# Sequence changes in a nanobody directed at the neck passage structure

The target was the neck passage structure protein: MNLLDGTKDFSGDWINARAWDKNGTYKGLTVVSYNGAYNAGIAKGFTIPSDGIYSFSIIVKVKTGYVGQFIVETYKPTGVPAVTINVTDTGGKFVIQSYTGSFKAGQEIAMYFRFDSGATIKGGLEVAGHKIEHGETPTPYMPSASEVTVADYPKYVGFSNSIKPNKKSSDYKWLPMGLVAIDSATGSLKPAVIGIDYAQAHPVGSVVTNNSNLSSGYSTGKWENIGSAVIGLTTIYYWKRTA

The starting nanobody, numbered sequentially like the target, was: EVQLVESGGGVVQPGGSLRLSCAASGFTLEKKMMYWYRQAAGIERELIASIFLERFREYVKSVKGRFTISRDNSENTMYLQMNSLRAEDTGLYYCAKFQDNEVREPGEDLSEFFYWGQGTLVTVSS

Computed backbone of the complex, before any changes:
Amino acid sequence: MNLLDGTKDFSGDWINARAWDKNGTYKGLTVVSYNGAYNAGIAKGFTIPSDGIYSFSIIVKVKTGYVGQFIVETYKPTGVPAVTINVTDTGGKFVIQSYTGSFKAGQEIAMYFRFDSGATIKGGLEVAGHKIEHGETPTPYMPSASEVTVADYPKYVGFSNSIKPNKKSSDYKWLPMGLVAIDSATGSLKPAVIGIDYAQAHPVGSVVTNNSNLSSGYSTGKWENIGSAVIGLTTIYYWKRTA
Amino acid sequence: EVQLVESGGGVVQPGGSLRLSCAASGFTLEKKMMYWYRQAAGIERELIASIFLERFREYVKSVKGRFTISRDNSENTMYLQMNSLRAEDTGLYYCAKFQDNEVREPGEDLSEFFYWGQGTLVTVSS
């Protein structure tokens, strides 16, 4: 999950944003291109919420002959050396540049991409998809929790089958056999909630039978008695789910 | 309202020192990229120093080692300490801020988004 807000479209309060022009999209993310104004990386401040390991990443393209710098700077407290990683010719392609490190709660960080101290050129750098996440391994871009909607996830991702008849696969993350869902808060795979779902077991229009003229016997849904029949010495009532 | 007010200019002999101040109002300068420019008579304004967060203090070659850009966030004020002044440092000194909160749409004129102070005059008389 991306801890940095507004990264899909550069919405919100971005630093140095006016040195960058909107320049199309890449995999649904707004791309910005250096516009020649001044050598400054577009950034958004971030406060580390808890002690731990964090991965910082950005999607970048660098024109042949120029050097971009991916910078992760702790600006509070003062005196912490910035992380600087040079990125050179990306072959006309976007690449993911990342850094993983240990951080303390309360540190204030900025992540940005700019030219080095050498030459600059309009259009020479393109960036998208600033991402900050917990853990040691950067993941593909995701929006922040505040930006995701139900439409960003499939209703369900399928049925877990982590073991084939004659194979135990280490190529897949282990999940219990059964229906699988995405945790909307984290984006991780999890077993679906296991329980009796009367809405799915008895959709609207279903008919059940019992020996009661008072109710269908189910607490979920609205049910209508649609008739009865005497079978042997027993009266059977038919109940239809109407909601 | 964004306002930038420079002060601290004056007349000084070669080799002397001055400290310029840029008082900012209408915004908090701590997380903004801020600039010092100067303009000699008959010449376009030239960038001389910039400051961003903690890592980034940059200078043009002609002032590097002699000038120091700094800020005091509690006073919302940026400074330029100028040492070993030379005659060619004479000019009108401006602090500047670029409007930086939204990504630019293609085709917009960048010049419309600078905020400037009124300038403070530095004269280095030989």

All structures and outcomes were computed rather than measured, with each change judged from its predicted interface.

## F98N

The first candidate replaced F98 in the binder's CDR3, which lay against target R18 and Y38, with asparagine. Predicted affinity was classed as compromised, and the starting design remained the parent sequence. The variant could not be placed reliably on the target, so its contacts were unknown. A small amide probably could not replace the ring's broad packing surface.

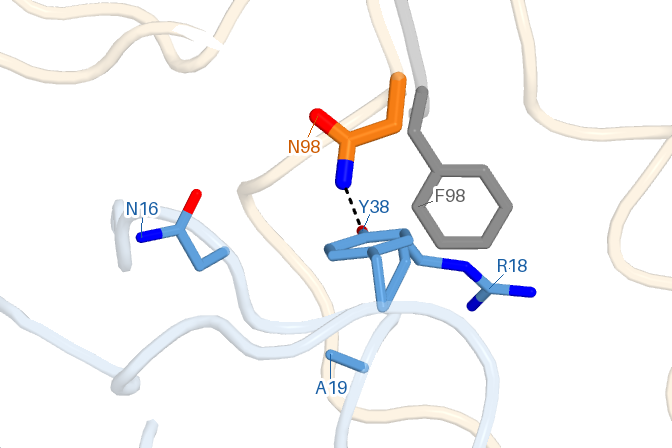
F98N is shown with target N16, R18, A19 and Y38, with the old side chain gray, the new one orange and target residues blue. Here and below, any dashes link polar atoms that lie close in one sampled model; the discussion ignores those that don't recur across predictions.

## Y35L

Binder Y35, a CDR1 residue touching target Y38, became leucine. The predicted binding was greatly improved relative to the parent sequence, and Y35L was carried forward. L35 still touched Y38. Elsewhere, binder F56 gained target I71 and Y112, while binder V103 exchanged target D21 for A17. The smaller hydrophobic side chain may have let the nanobody settle more snugly across the site.

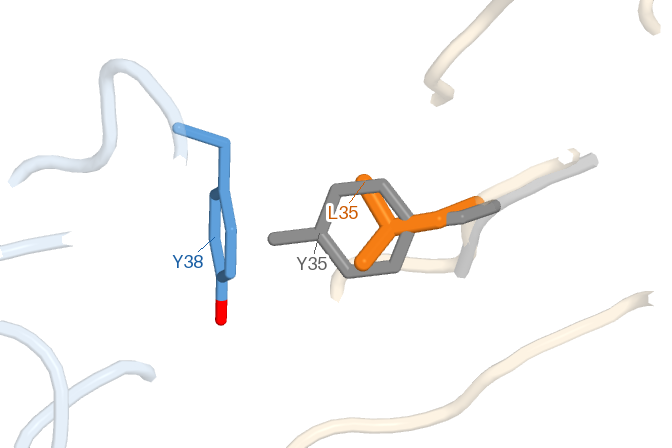
Y35L is shown beside target Y38.

## K31Y

Tyrosine replaced CDR1 residue K31, which rested on target Y75 and formed a salt bridge with the target's E108. With the parent sequence as the baseline, K31Y sharply lowered predicted affinity and was dropped. Y31 contacted target I15 and Y75 but had no charge to pair with E108. Binder E102 also lost its salt bridge and backbone hydrogen bond to target R18. The added packing apparently did not repay these polar losses.

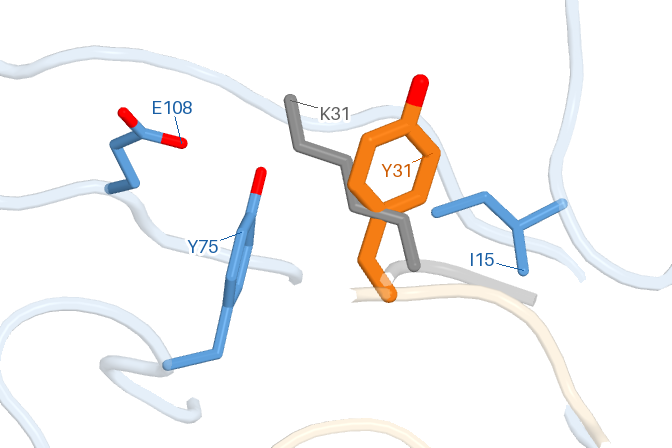
K31Y is shown with target I15, Y75 and E108.

## N101F

In CDR3, N101 shared a backbone hydrogen bond with target W14 and was changed to phenylalanine. Modelled affinity was severely compromised, so the parent sequence stood. F101 only grazed target D13, W14, A17 and R18, and binder D100 and R104 lost hydrogen bonds to the target backbone. The bulky ring probably displaced this stretch of the loop without finding a pocket of its own.

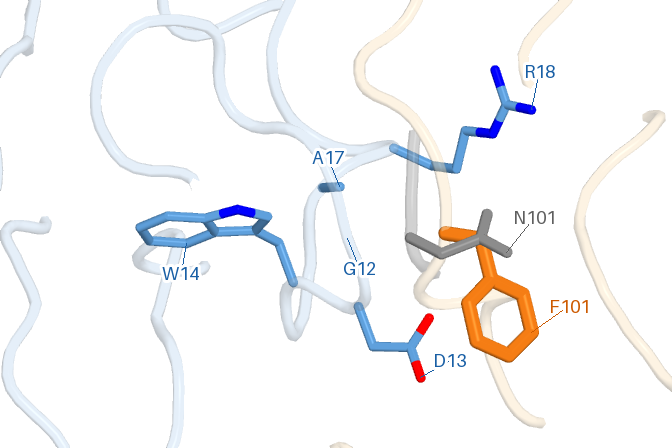
N101F is shown with target G12, D13, W14, A17 and R18.

## F52L

The CDR2 residue F52, nestled against target I15 and Y112, became leucine. Binding was predicted to be much weaker than for the parent sequence, and the change was discarded. L52 scarcely reached target I15, N16 and Y112, while binder R55 lost its packing and backbone hydrogen bond with target E73. Leucine, although hydrophobic, seemed to lack the reach and flat face of the ring.

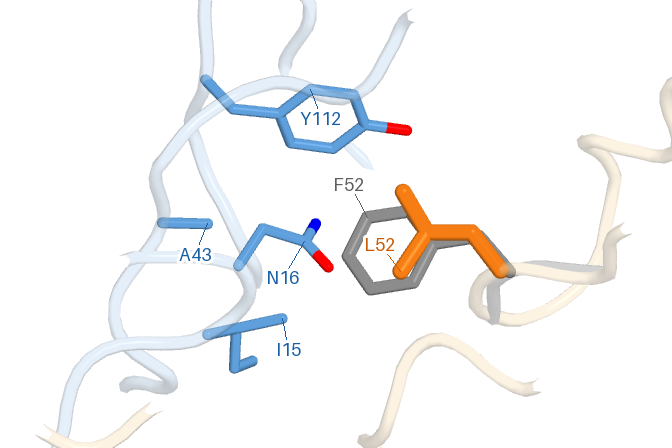
F52L is shown with target I15, N16, A43 and Y112.

## E102P

Proline replaced E102 in CDR3, which held target R18 through a salt bridge and a backbone hydrogen bond. Against the parent sequence, E102P raised predicted affinity, and it was carried forward alongside Y35L. P102 gave up the salt bridge but kept the hydrogen bond and packed against R18. Binder D100 gained backbone hydrogen bonds with target A17 and R18. Proline restricts backbone rotation, and here it may have held the loop in a shape suited to pairing with the target's main chain.

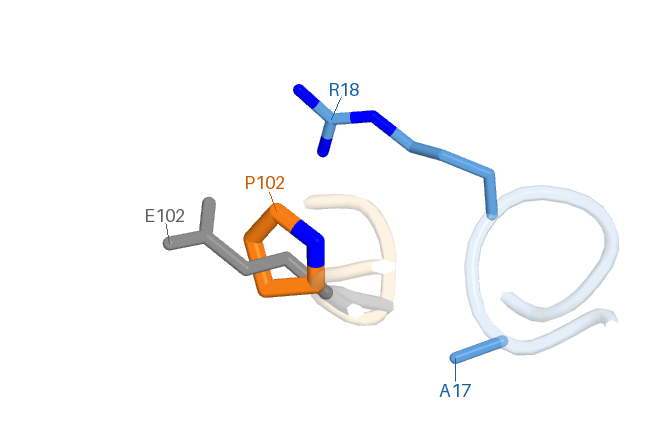
E102P is shown with target A17 and R18.

## F52L in the presence of P102

Leucine was again substituted for binder F52, which still contacted target I15 and Y112. Computed affinity was classed as compromised, and F52 stayed. L52 packed against Y112 alone. Binder R55 gained a salt bridge with target E73, but both it and binder E54 lost their backbone hydrogen bonds to that residue. Together, the two leucine candidates suggested that the ring helped position CDR2 against E73.

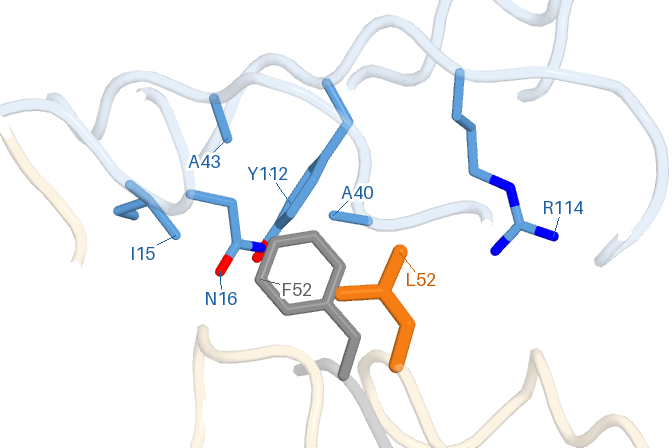
F52L is shown with target I15, N16, A40, A43, Y112 and R114.

## D100F

Binder D100 in CDR3 touched target I15, hydrogen-bonded to the backbone of N16, and paired its own backbone with those of A17 and R18. It was changed to phenylalanine. Predicted binding was greatly weakened relative to the parent sequence, which was retained. No dependable binding arrangement emerged. A large nonpolar ring was probably a poor match for this closely hydrogen-bonded site.

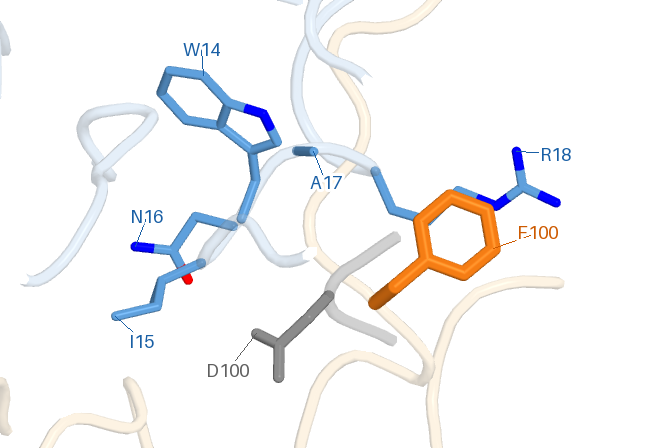
D100F is laid onto the parent sequence's pose, beside target W14, I15, N16, A17 and R18.

## F56Q

Glutamine replaced F56, a CDR2 residue lying across target I71, Y112 and R114. The change kept predicted affinity near the parent sequence's baseline and was not adopted. Q56 formed hydrogen bonds with target R114 and the backbone of target N39, and binder K31 gained a salt bridge with target E108. These polar contacts plausibly offset the lost aromatic packing.

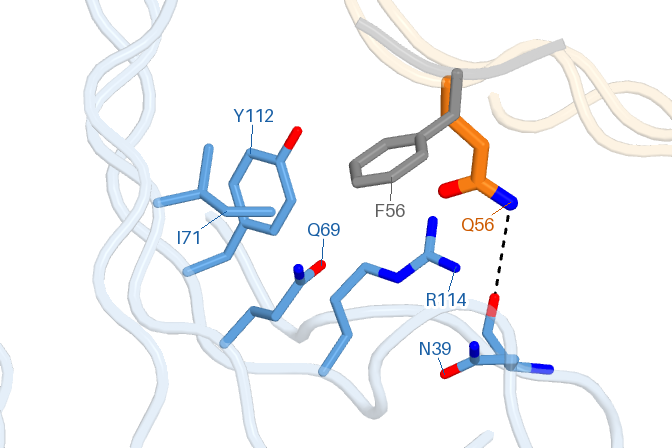
F56Q is shown with target N39, Q69, I71, Y112 and R114.

## D100P

Binder D100, with its contacts along target I15 to R18, was next changed to proline. Expected affinity was severely compromised, and aspartate stayed. The prediction gave no trustworthy placement from which to read contacts. Proline lacks both a carboxylate and a backbone NH, so it probably could not sustain the hydrogen-bond network. Both replacements at this position pointed to a preference for the small polar residue.

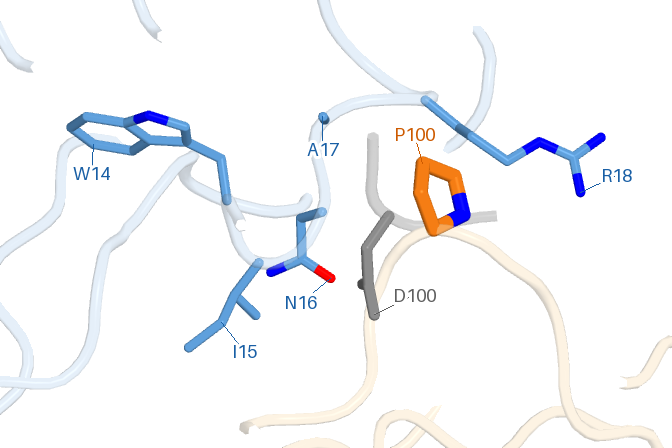
D100P is shown with target W14, I15, N16, A17 and R18.

## E108D

The binder's own E108, in CDR3, formed a salt bridge with target R18 and was shortened to aspartate. Predicted binding was essentially unchanged, so the parent sequence was kept. D108 made only marginal contact with R18, while binder R104 gained a hydrogen bond to the backbone of target N35 and binder L110 met target G36. Either the salt bridge contributed little or these gains compensated for it.

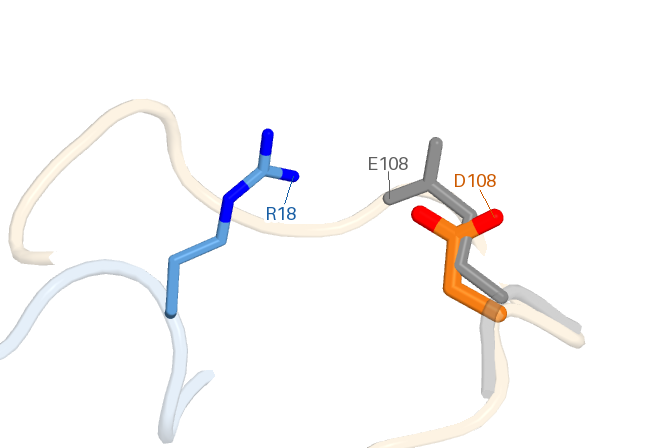
E108D is shown beside target R18.

## V103I

Isoleucine replaced CDR3 residue V103, which sat among target F10, A17, K22 and V32. Modelled affinity stayed about at baseline, and the change was not carried forward. I103 touched the same four residues. Elsewhere, binder R55 gained target A82, while binder L35 and F98 lost target Y38 and R18, respectively. The pocket appeared to accept an extra carbon without net benefit.

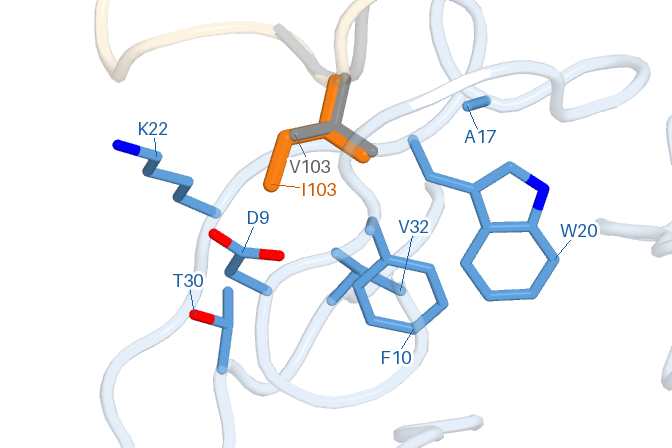
V103I is shown with target residues including F10, A17, K22 and V32.

## V103T

The same valine, in the same pocket, was changed to threonine. Predicted affinity was classed as about unaltered, and valine remained. T103 kept all four packing partners despite its hydroxyl group. Valine, isoleucine and threonine all branch at the beta carbon, so shape may have mattered more here than strict hydrophobicity.

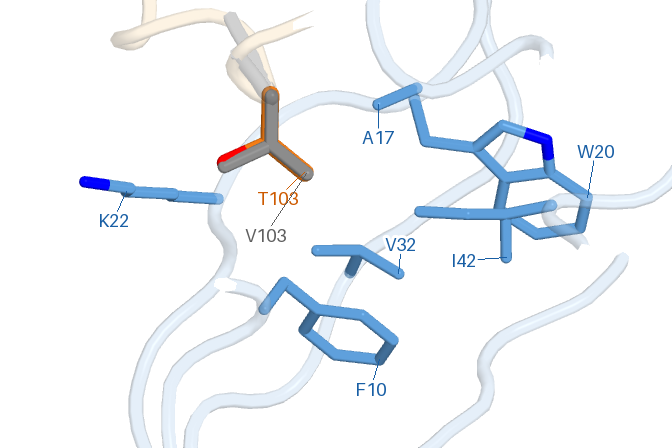
V103T is shown with target F10, A17, W20, K22, V32 and I42.

## R104H

Histidine replaced R104 in CDR3, which packed against target R18 and D21, formed a salt bridge with D21, and paired with the backbones of W20 and K22. Binding was predicted to weaken relative to the parent sequence, and R104 was retained. H104 preserved the packing and backbone pairing but offered D21 a hydrogen bond in place of the salt bridge. Histidine is mostly uncharged at neutral pH, so the lost charge pairing was the likely cost.

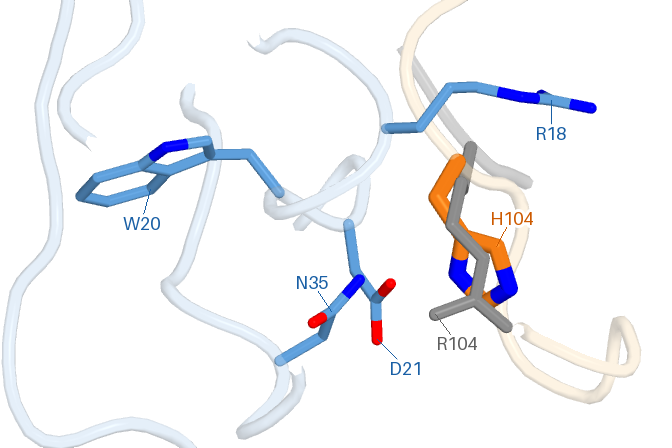
R104H is shown with target R18, W20, D21 and N35.

## The final design and the target's preferences

The best design overall carried Y35L and E102P. Its interface was modelled with confidence, and its predicted binding was far better than that of the start.

Its sequence was: EVQLVESGGGVVQPGGSLRLSCAASGFTLEKKMMLWYRQAAGIERELIASIFLERFREYVKSVKGRFTISRDNSENTMYLQMNSLRAEDTGLYYCAKFQDNPVREPGEDLSEFFYWGQGTLVTVSS

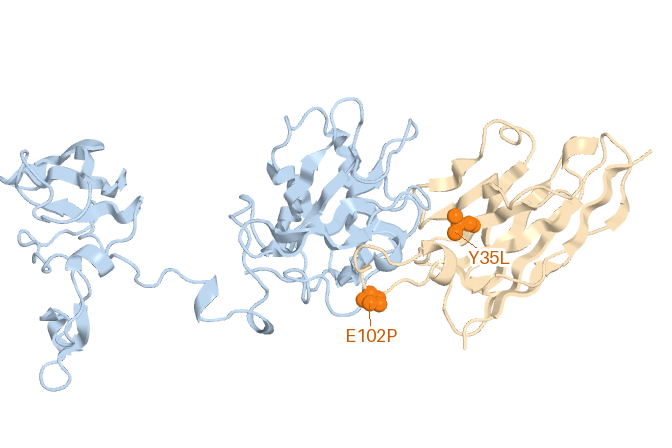
The final complex is shown with the target pale blue, the binder pale orange and the changed side chains, L35 and P102, as orange spheres.

The predictions favored a CDR3 whose residues 100 to 104 hydrogen-bonded along the target backbone between W14 and K22. In the binder, this meant aspartate at 100, asparagine rather than a bulky ring at 101, proline at 102, and a positive arginine at 104 facing target D21. Around this segment, they favored aromatic rings at binder 98, against target R18 and Y38, and at binder 52, against target I15 and Y112. In CDR1, leucine at 35 and lysine at 31 were each preferred to tyrosine.

Other binder positions were more permissive, accepting glutamine at 56, isoleucine or threonine at 103, and aspartate at 108. The changes to avoid, according to the predictions, were those that removed the rings at 52 or 98, took the charge from 31 or 104, or put residues at 100 and 101 that could not maintain the loop's hydrogen bonds to the target.